# Side-chain changes in a minibinder against a Bradyrhizobium translational machinery protein

A histidine on one of the target's strands marked the binding site, together with an isoleucine and an arginine on another strand and a phenylalanine-rich stretch at the end of the chain. The target was a translational machinery protein from Bradyrhizobium, or possibly one domain of it. The binder, an 83-residue minibinder, faced it with two helices.

Target sequence: MSSTATPKTTTTHAHAIVWIDHLTAKIFGMGLTDVDTIVVPAHLASSHLHHKANSVGAGKVESDPNFLVTIGQALQNCTNVLIMGPGNEKTELLHHLQDTHPNIILRVEASDHPTDKEIIARGKEFFGFA

Starting binder sequence: SKLRKFFIETMRKLMEMADETKDKKEKKQLRQATSFTGDLALVAKGSMEEQKKIQRKAFKKLLTEKRAEEIMKFIDEYIKENQ

This is the structural model for those sequences.
């Protein structure tokens, strides 16, 4: 039996709603009585340090090549996931998960920058909890 | 696993039924049944036949008679084909 003292990188819930854009993914795992949250940045933490080391840069930040992989790992226990987002990242995530986690039931919705509370409320409605 | 796949395919059928239903109350009931089935997929053990009995009891409570019959027909056919 392994320790669970480390910060969560994987939801333990069967149901999740994911907000994704080009900056982050917010993953809300949902149970009957609780919600857990995982945030995955789309860009490498070292991008800021690289920026400083190279003097005044063009404002560019380096994408994390593991962005979609990390999201998939966070959802590995899920059976039903709703993906939301304003841009192409929701479609990129859909295709990635279809390839890497074919047993997750996936749906996608476009969204106009909802608050975290609004995202959670939509997830609860979608999963029939509200 | 074969049991997990059984639950996933049951969920896909329930979601299809929910998508086709215009009645808001039935749509919510079908989504609740889907979520219940997803929770089973995380923890369930044993055979598909054993889990069918648990699902029948739950679906009779969560769904209308017509919808419970519809999903149980799907489950019967699935088990016949994948046993």
């Amino acid at each position: 039996m392994s320790s669970t003292a480390t910060p969560k990188t994987t939801t333990t819930h069967a149901h999740a709603i994911v907000w994704i854009d080009h900056l982050t993914a917010k993953i809300f795992g949902m149970g009957l009585t609780d919600v857990d949250t995982i945030v995955v940045p789309a860009h490498l933490a070292s991008s800021h340090l690289h920026h400083k080391a190279n003097s005044v840069g063009a404002g560019k930040v380096e994408s994390d090549p593991n962005f979609l992989v990390t999201i998939g790992q966070a959802l590995q226990n899920c059976t039903n996931v709703l993906i939301m987002g304003p841009g192409n990242e929701k479609t990129e995530l859909l295709h990635h998960l279809q390839d890497t986690h074919p047993n997750i039931i996936l749906r996608v919705e476009a969204s106009d920058h909802p608050t975290d509370k609004e995202i959670i409320a939509r997830g609860k409605e979608f999963f029939g909890f509200a | 696993s074969k049991l997990r796949k059984f639950f996933i395919e049951t969920m896909r059928k329930l979601m299809e039924m929910a998508d086709e239903t215009k009645d808001k109350k039935e749509k919510k009931q079908l989504r609740q049944a889907t979520s219940f089935t997803g929770d089973l997929a995380l923890v369930a053990k044993g055979s598909m036949e054993e889990q069918k009995k648990i699902q029948r009891k739950a679906f009779k409570k969560l769904l209308t008679e017509k919808r419970a019959e519809e999903i149980m027909k799907f489950i019967d056919e699935y088990i016949k084909e994948n046993q």

All complexes described here were modeled, and all binding outcomes were predicted from them rather than measured. Each candidate made one change to the running best, which at first was the starting design.

## G38→A

G38→A, compared with the running best, was predicted to reduce affinity sharply. This glycine on binder helix 2 had only grazed target A14, H15 and T79, and the alanine variant could not be placed reliably. Even a methyl group may have been too much where the helix ran so close to the target.

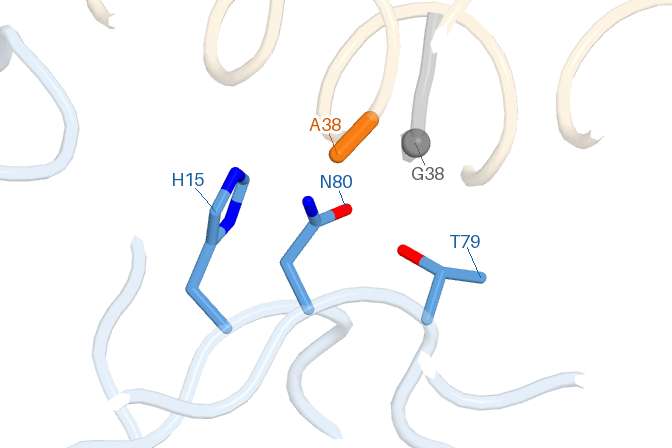
G38→A beside target H15, T79 and N80, with the old side chain in gray, the new one in orange and target residues in blue. Dashes in these pictures mark polar contacts in a single prediction; the description keeps to bonds found in a majority of the models.

## T34→A

T34→A was modeled as strongly unfavorable for binding. The threonine, also on helix 2, had lightly brushed target N80, and the variant had no dependable binding mode. So faint a contact did not explain so large a loss.

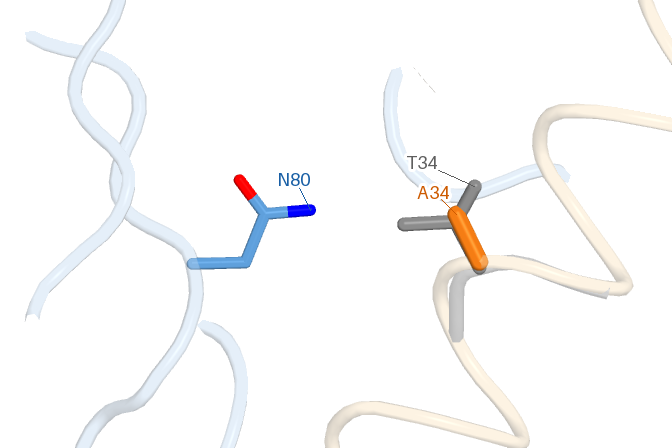
T34→A near target N80, with the variant laid onto the earlier design's pose.

## S35→G

Per the model, binding after S35→G moved far below the running best. The helix 2 serine had hydrogen-bonded to the backbone of target F127 and rested against F129. With glycine, the binder's position became uncertain, plausibly because the hydroxyl was gone and the helix was more flexible.

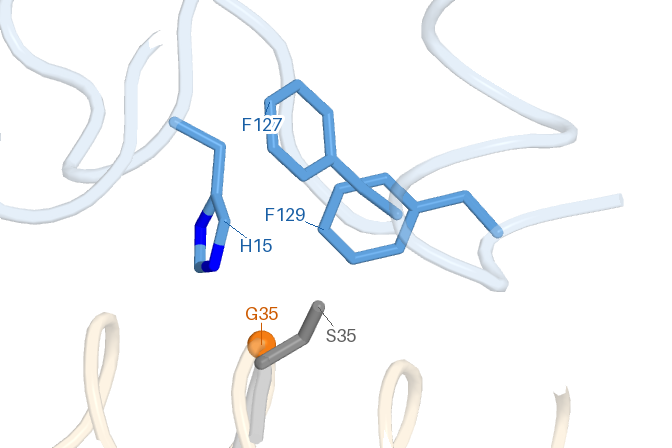
S35→G with target H15, F127 and F129.

## Q32→M

The Q32→M variant was predicted to lose much of its affinity. The glutamine on helix 2 had lain against target G128 and hydrogen-bonded to its backbone. Methionine offered similar length without the amide, and no convincing complex emerged, suggesting that this loop needed a polar partner.

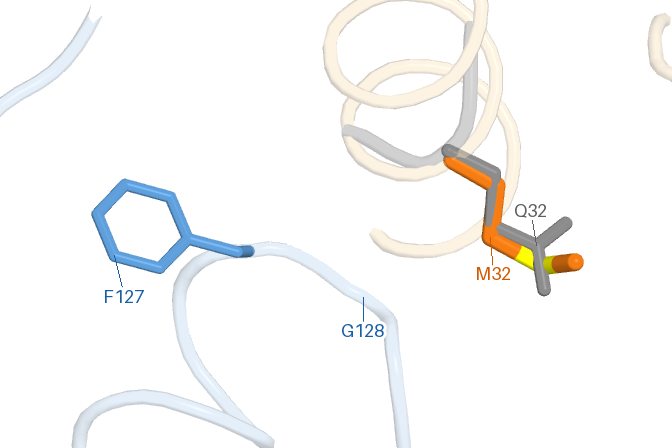
Q32→M with target F127 and G128.

## R12→H

R12→H was predicted to weaken binding greatly relative to the running best. From binder helix 1, the arginine had reached the backbone of target P102 with a hydrogen bond while leaning on I105. The histidine variant found no trustworthy placement, perhaps because a short ring could not replace that long, flexible chain.

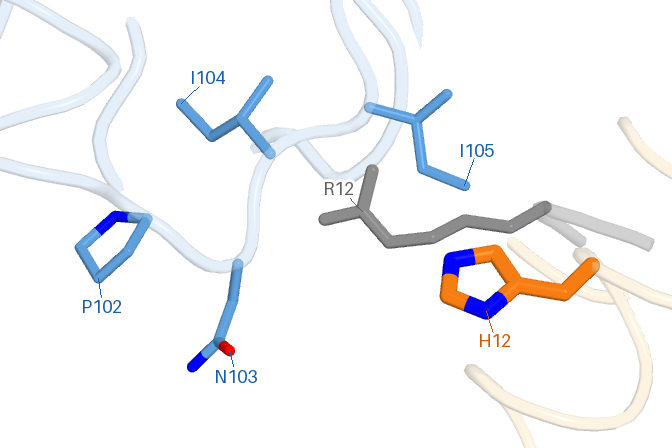
R12→H with target P102, N103, I104 and I105.

## D19→G

D19→G was highly unfavorable for predicted binding. The helix 1 aspartate had formed a salt bridge with target R107, and the glycine variant's docking was unreliable. Removing the charge was a likely cause, though glycine could also have loosened the helix.

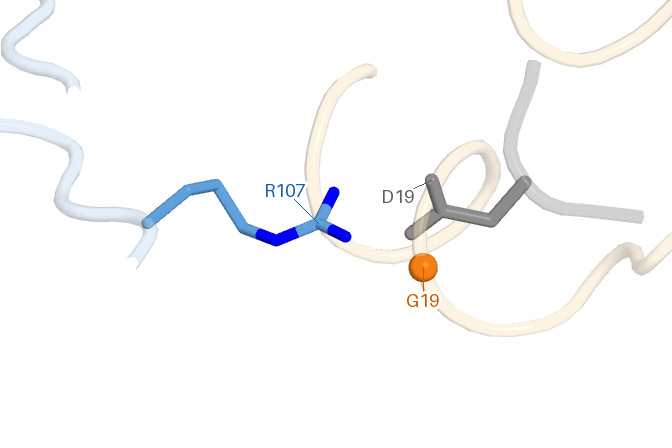
D19→G with target R107.

## R4→V

Modeled binding after R4→V moved upward, and this candidate became the running best. The arginine near the start of helix 1 had hydrogen-bonded to the backbone of target C78, whereas valine just skimmed N103. That hydrogen bond was evidently dispensable. A compact side chain may have fitted this edge more easily, although the contacts alone did not explain the gain.

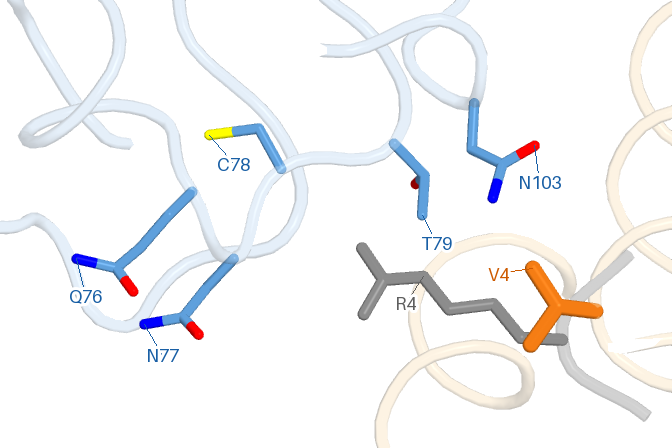
R4→V with target Q76, N77, C78, T79 and N103.

## E16→K

The E16→K variant was expected to lose affinity against the running best, which now carried V4. Neither residue at this helix 1 position held a steady contact with the target. Any effect of reversing the charge was presumably indirect, acting at a distance or within the binder.

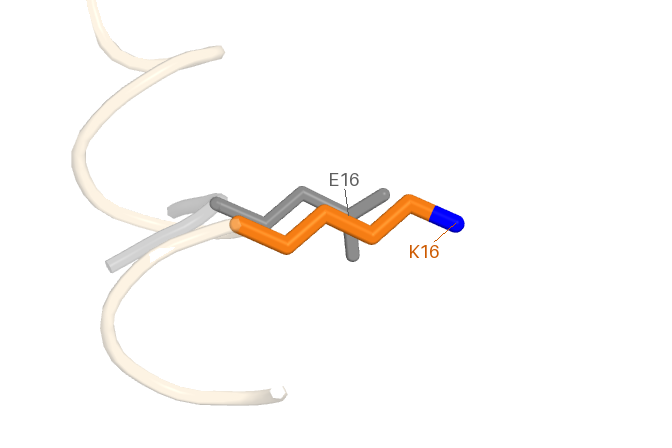
E16→K, with no target residue close enough to be drawn.

## D39→E

D39→E was predicted to cut affinity substantially. The helix 2 aspartate had hydrogen-bonded to target H15; glutamate kept that bond and also pressed against the histidine. Elsewhere, binder R12 regained its hydrogen bond to the target P102 backbone, but binder I8 left target I105 and binder K28 left target G128 and A130. The extra methylene may have nudged the whole binder out of register.

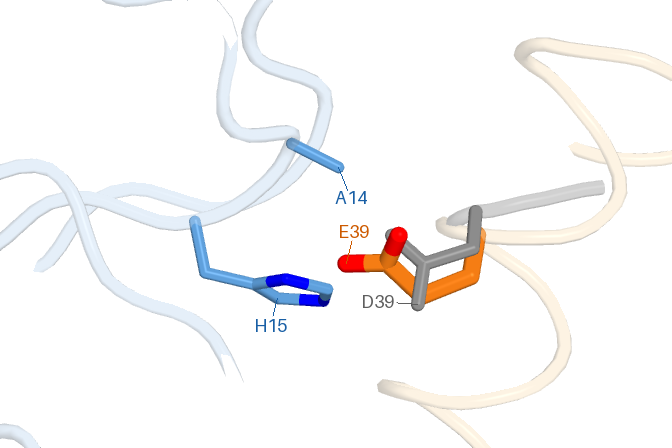
D39→E with target A14 and H15.

## I8→V

I8→V was computed to be favorable for binding and joined V4 in the new running best. The helix 1 isoleucine had nestled against target T79, N103 and I105, and valine kept N103 and I105 while giving up T79. Trimming one carbon may have eased a tight fit while preserving the branched, nonpolar shape.

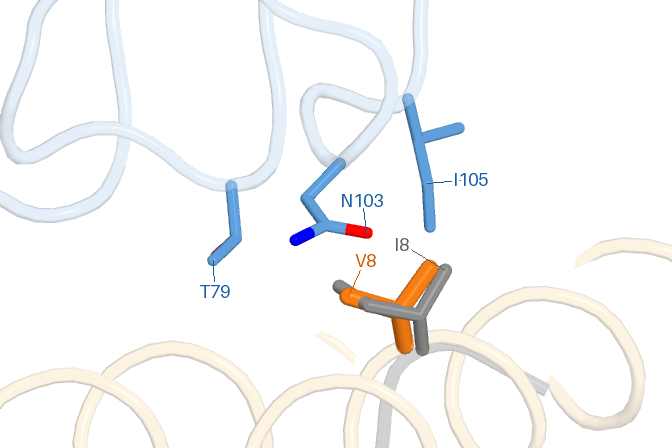
I8→V with target T79, N103 and I105.

## G38→K

In the model, binding after G38→K fell steeply from the running best. Lysine replaced the glycine that sat just off target A14, H15 and T79, and the complex again lacked a reliable arrangement. With both a small and a long side chain faring poorly, lack of room was the simplest inference.

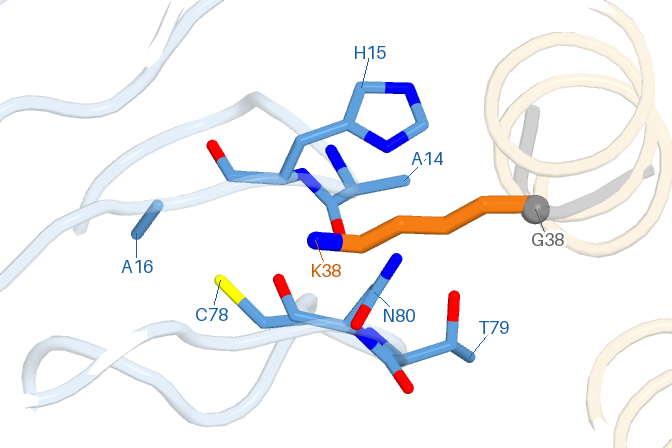
G38→K among target A14, H15, A16, C78, T79 and N80, with the variant laid onto the earlier design's pose.

## V8→L

The V8→L variant was predicted to give up considerable affinity. Leucine met target N103 and I105 just as valine had, so the partners did not account for the drop. Shape might have: leucine branches one carbon farther from the backbone than valine or isoleucine and fills space differently.

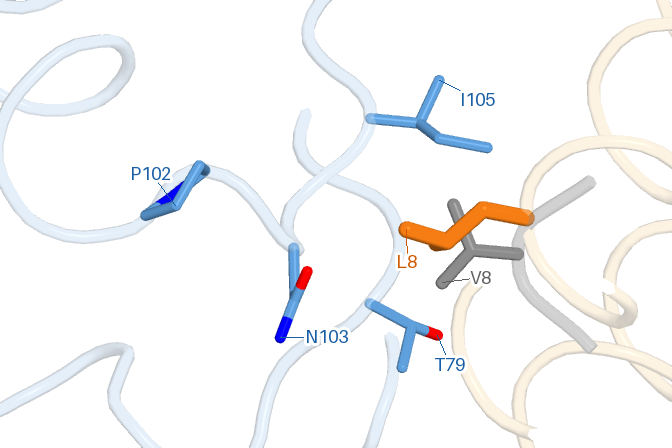
V8→L with target T79, P102, N103 and I105.

## V8→A

V8→A was predicted to lower affinity markedly against the running best. Alanine kept target N103 but no longer reached I105. Binder M15 also left I105, and binder K28 left target A130. New contacts from binder M15 and R31 to target F126, and a hydrogen bond from binder R12 to the target P102 backbone, did not compensate. Alanine appeared too small to cover I105, leaving valine the best fit of the residues tried here.

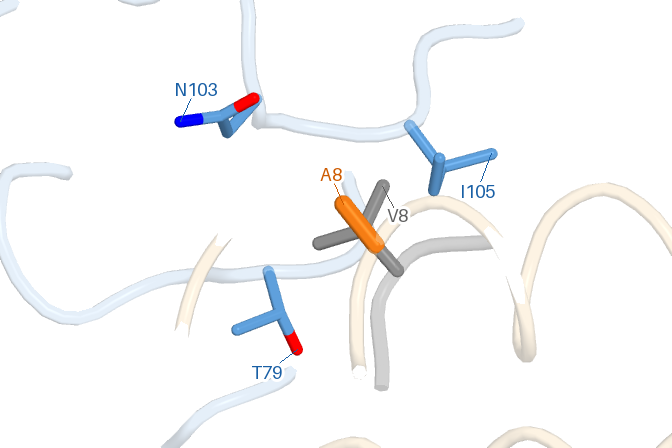
V8→A with target T79, N103 and I105.

## L42→V

L42→V was very unfavorable for modeled binding. The helix 2 leucine had spanned target A14 and N77, while valine touched only A14. The shorter side chain seemingly could not bridge the two loops.

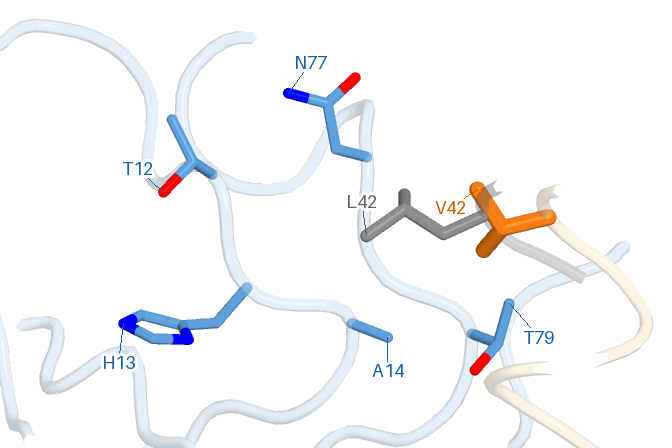
L42→V with target T12, H13, A14, N77 and T79.

## K28→R

Predicted binding after K28→R moved well below the running best. Like the helix 2 lysine, arginine lay along target G128 and A130, and it added a hydrogen bond to the A130 backbone. However, binder Q32 lost both its hydrogen bond and its close fit with target G128. The bulkier group may have displaced a more valuable interaction, consistent with the Q32→M result.

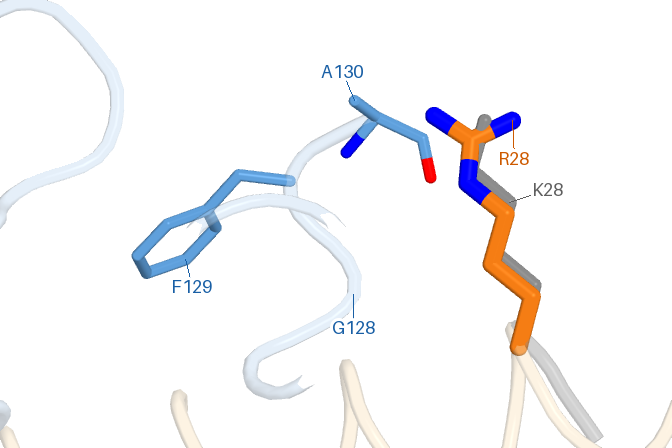
K28→R with target G128, F129 and A130.

## L42→I

The L42→I variant was expected to suffer a large loss of affinity. Like valine, isoleucine held target A14 but missed N77, and a new contact between binder R31 and target F126 did not make up for it. Since isoleucine is as large as leucine, the results at this position pointed to shape: branching next to the backbone seemed to keep the side chain from N77.

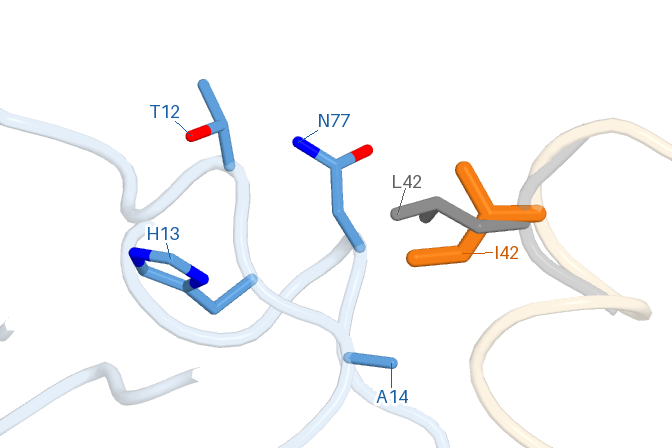
L42→I with target T12, H13, A14 and N77.

## The final design

The best design overall carried R4→V and I8→V. Its predicted binding was far better than that of the start, and its interface was modeled with confidence.

Final binder sequence: SKLVKFFVETMRKLMEMADETKDKKEKKQLRQATSFTGDLALVAKGSMEEQKKIQRKAFKKLLTEKRAEEIMKFIDEYIKENQ

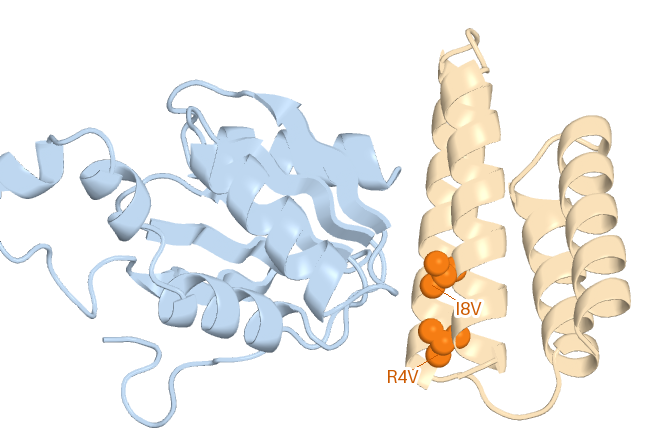
The whole final complex, with the target in pale blue, the binder in pale orange and the side chains that differ from the start as orange spheres.

## What the predictions favored for this target

On binder helix 1, the predictions favored compact valines at positions 4 and 8, both against target N103 and the latter also against I105. Binder R12 added its long chain over I105, and D19 supplied the acid opposite target R107. Binder M11 covered target T79, N80 and I105, and M15 covered I105 and R107, but neither methionine was varied.

On helix 2, they favored short polar side chains at S35 and D39. The serine bonded to the target F127 backbone and, through its own backbone, to target H15, which the aspartate also held. The target's terminal loop was best served by the binder's Q32 amide with lysine at 28, and target A14 and N77 by leucine at 42. Glycine at 38 was preferred, apparently for clearance. Binder T34 and E16 were also worth keeping, for reasons the contacts left unclear. Binder R31 sat near the like charge of target R122 and remained untested.

The predictions argued against adding a side chain at 38, using leucine or alanine at 8, branching next to the backbone at 42, or stripping the polar groups from 19, 32 and 35. They also disfavored histidine at 12 and even conservative enlargements at 28 and 39, where a new local contact came with losses elsewhere in the interface.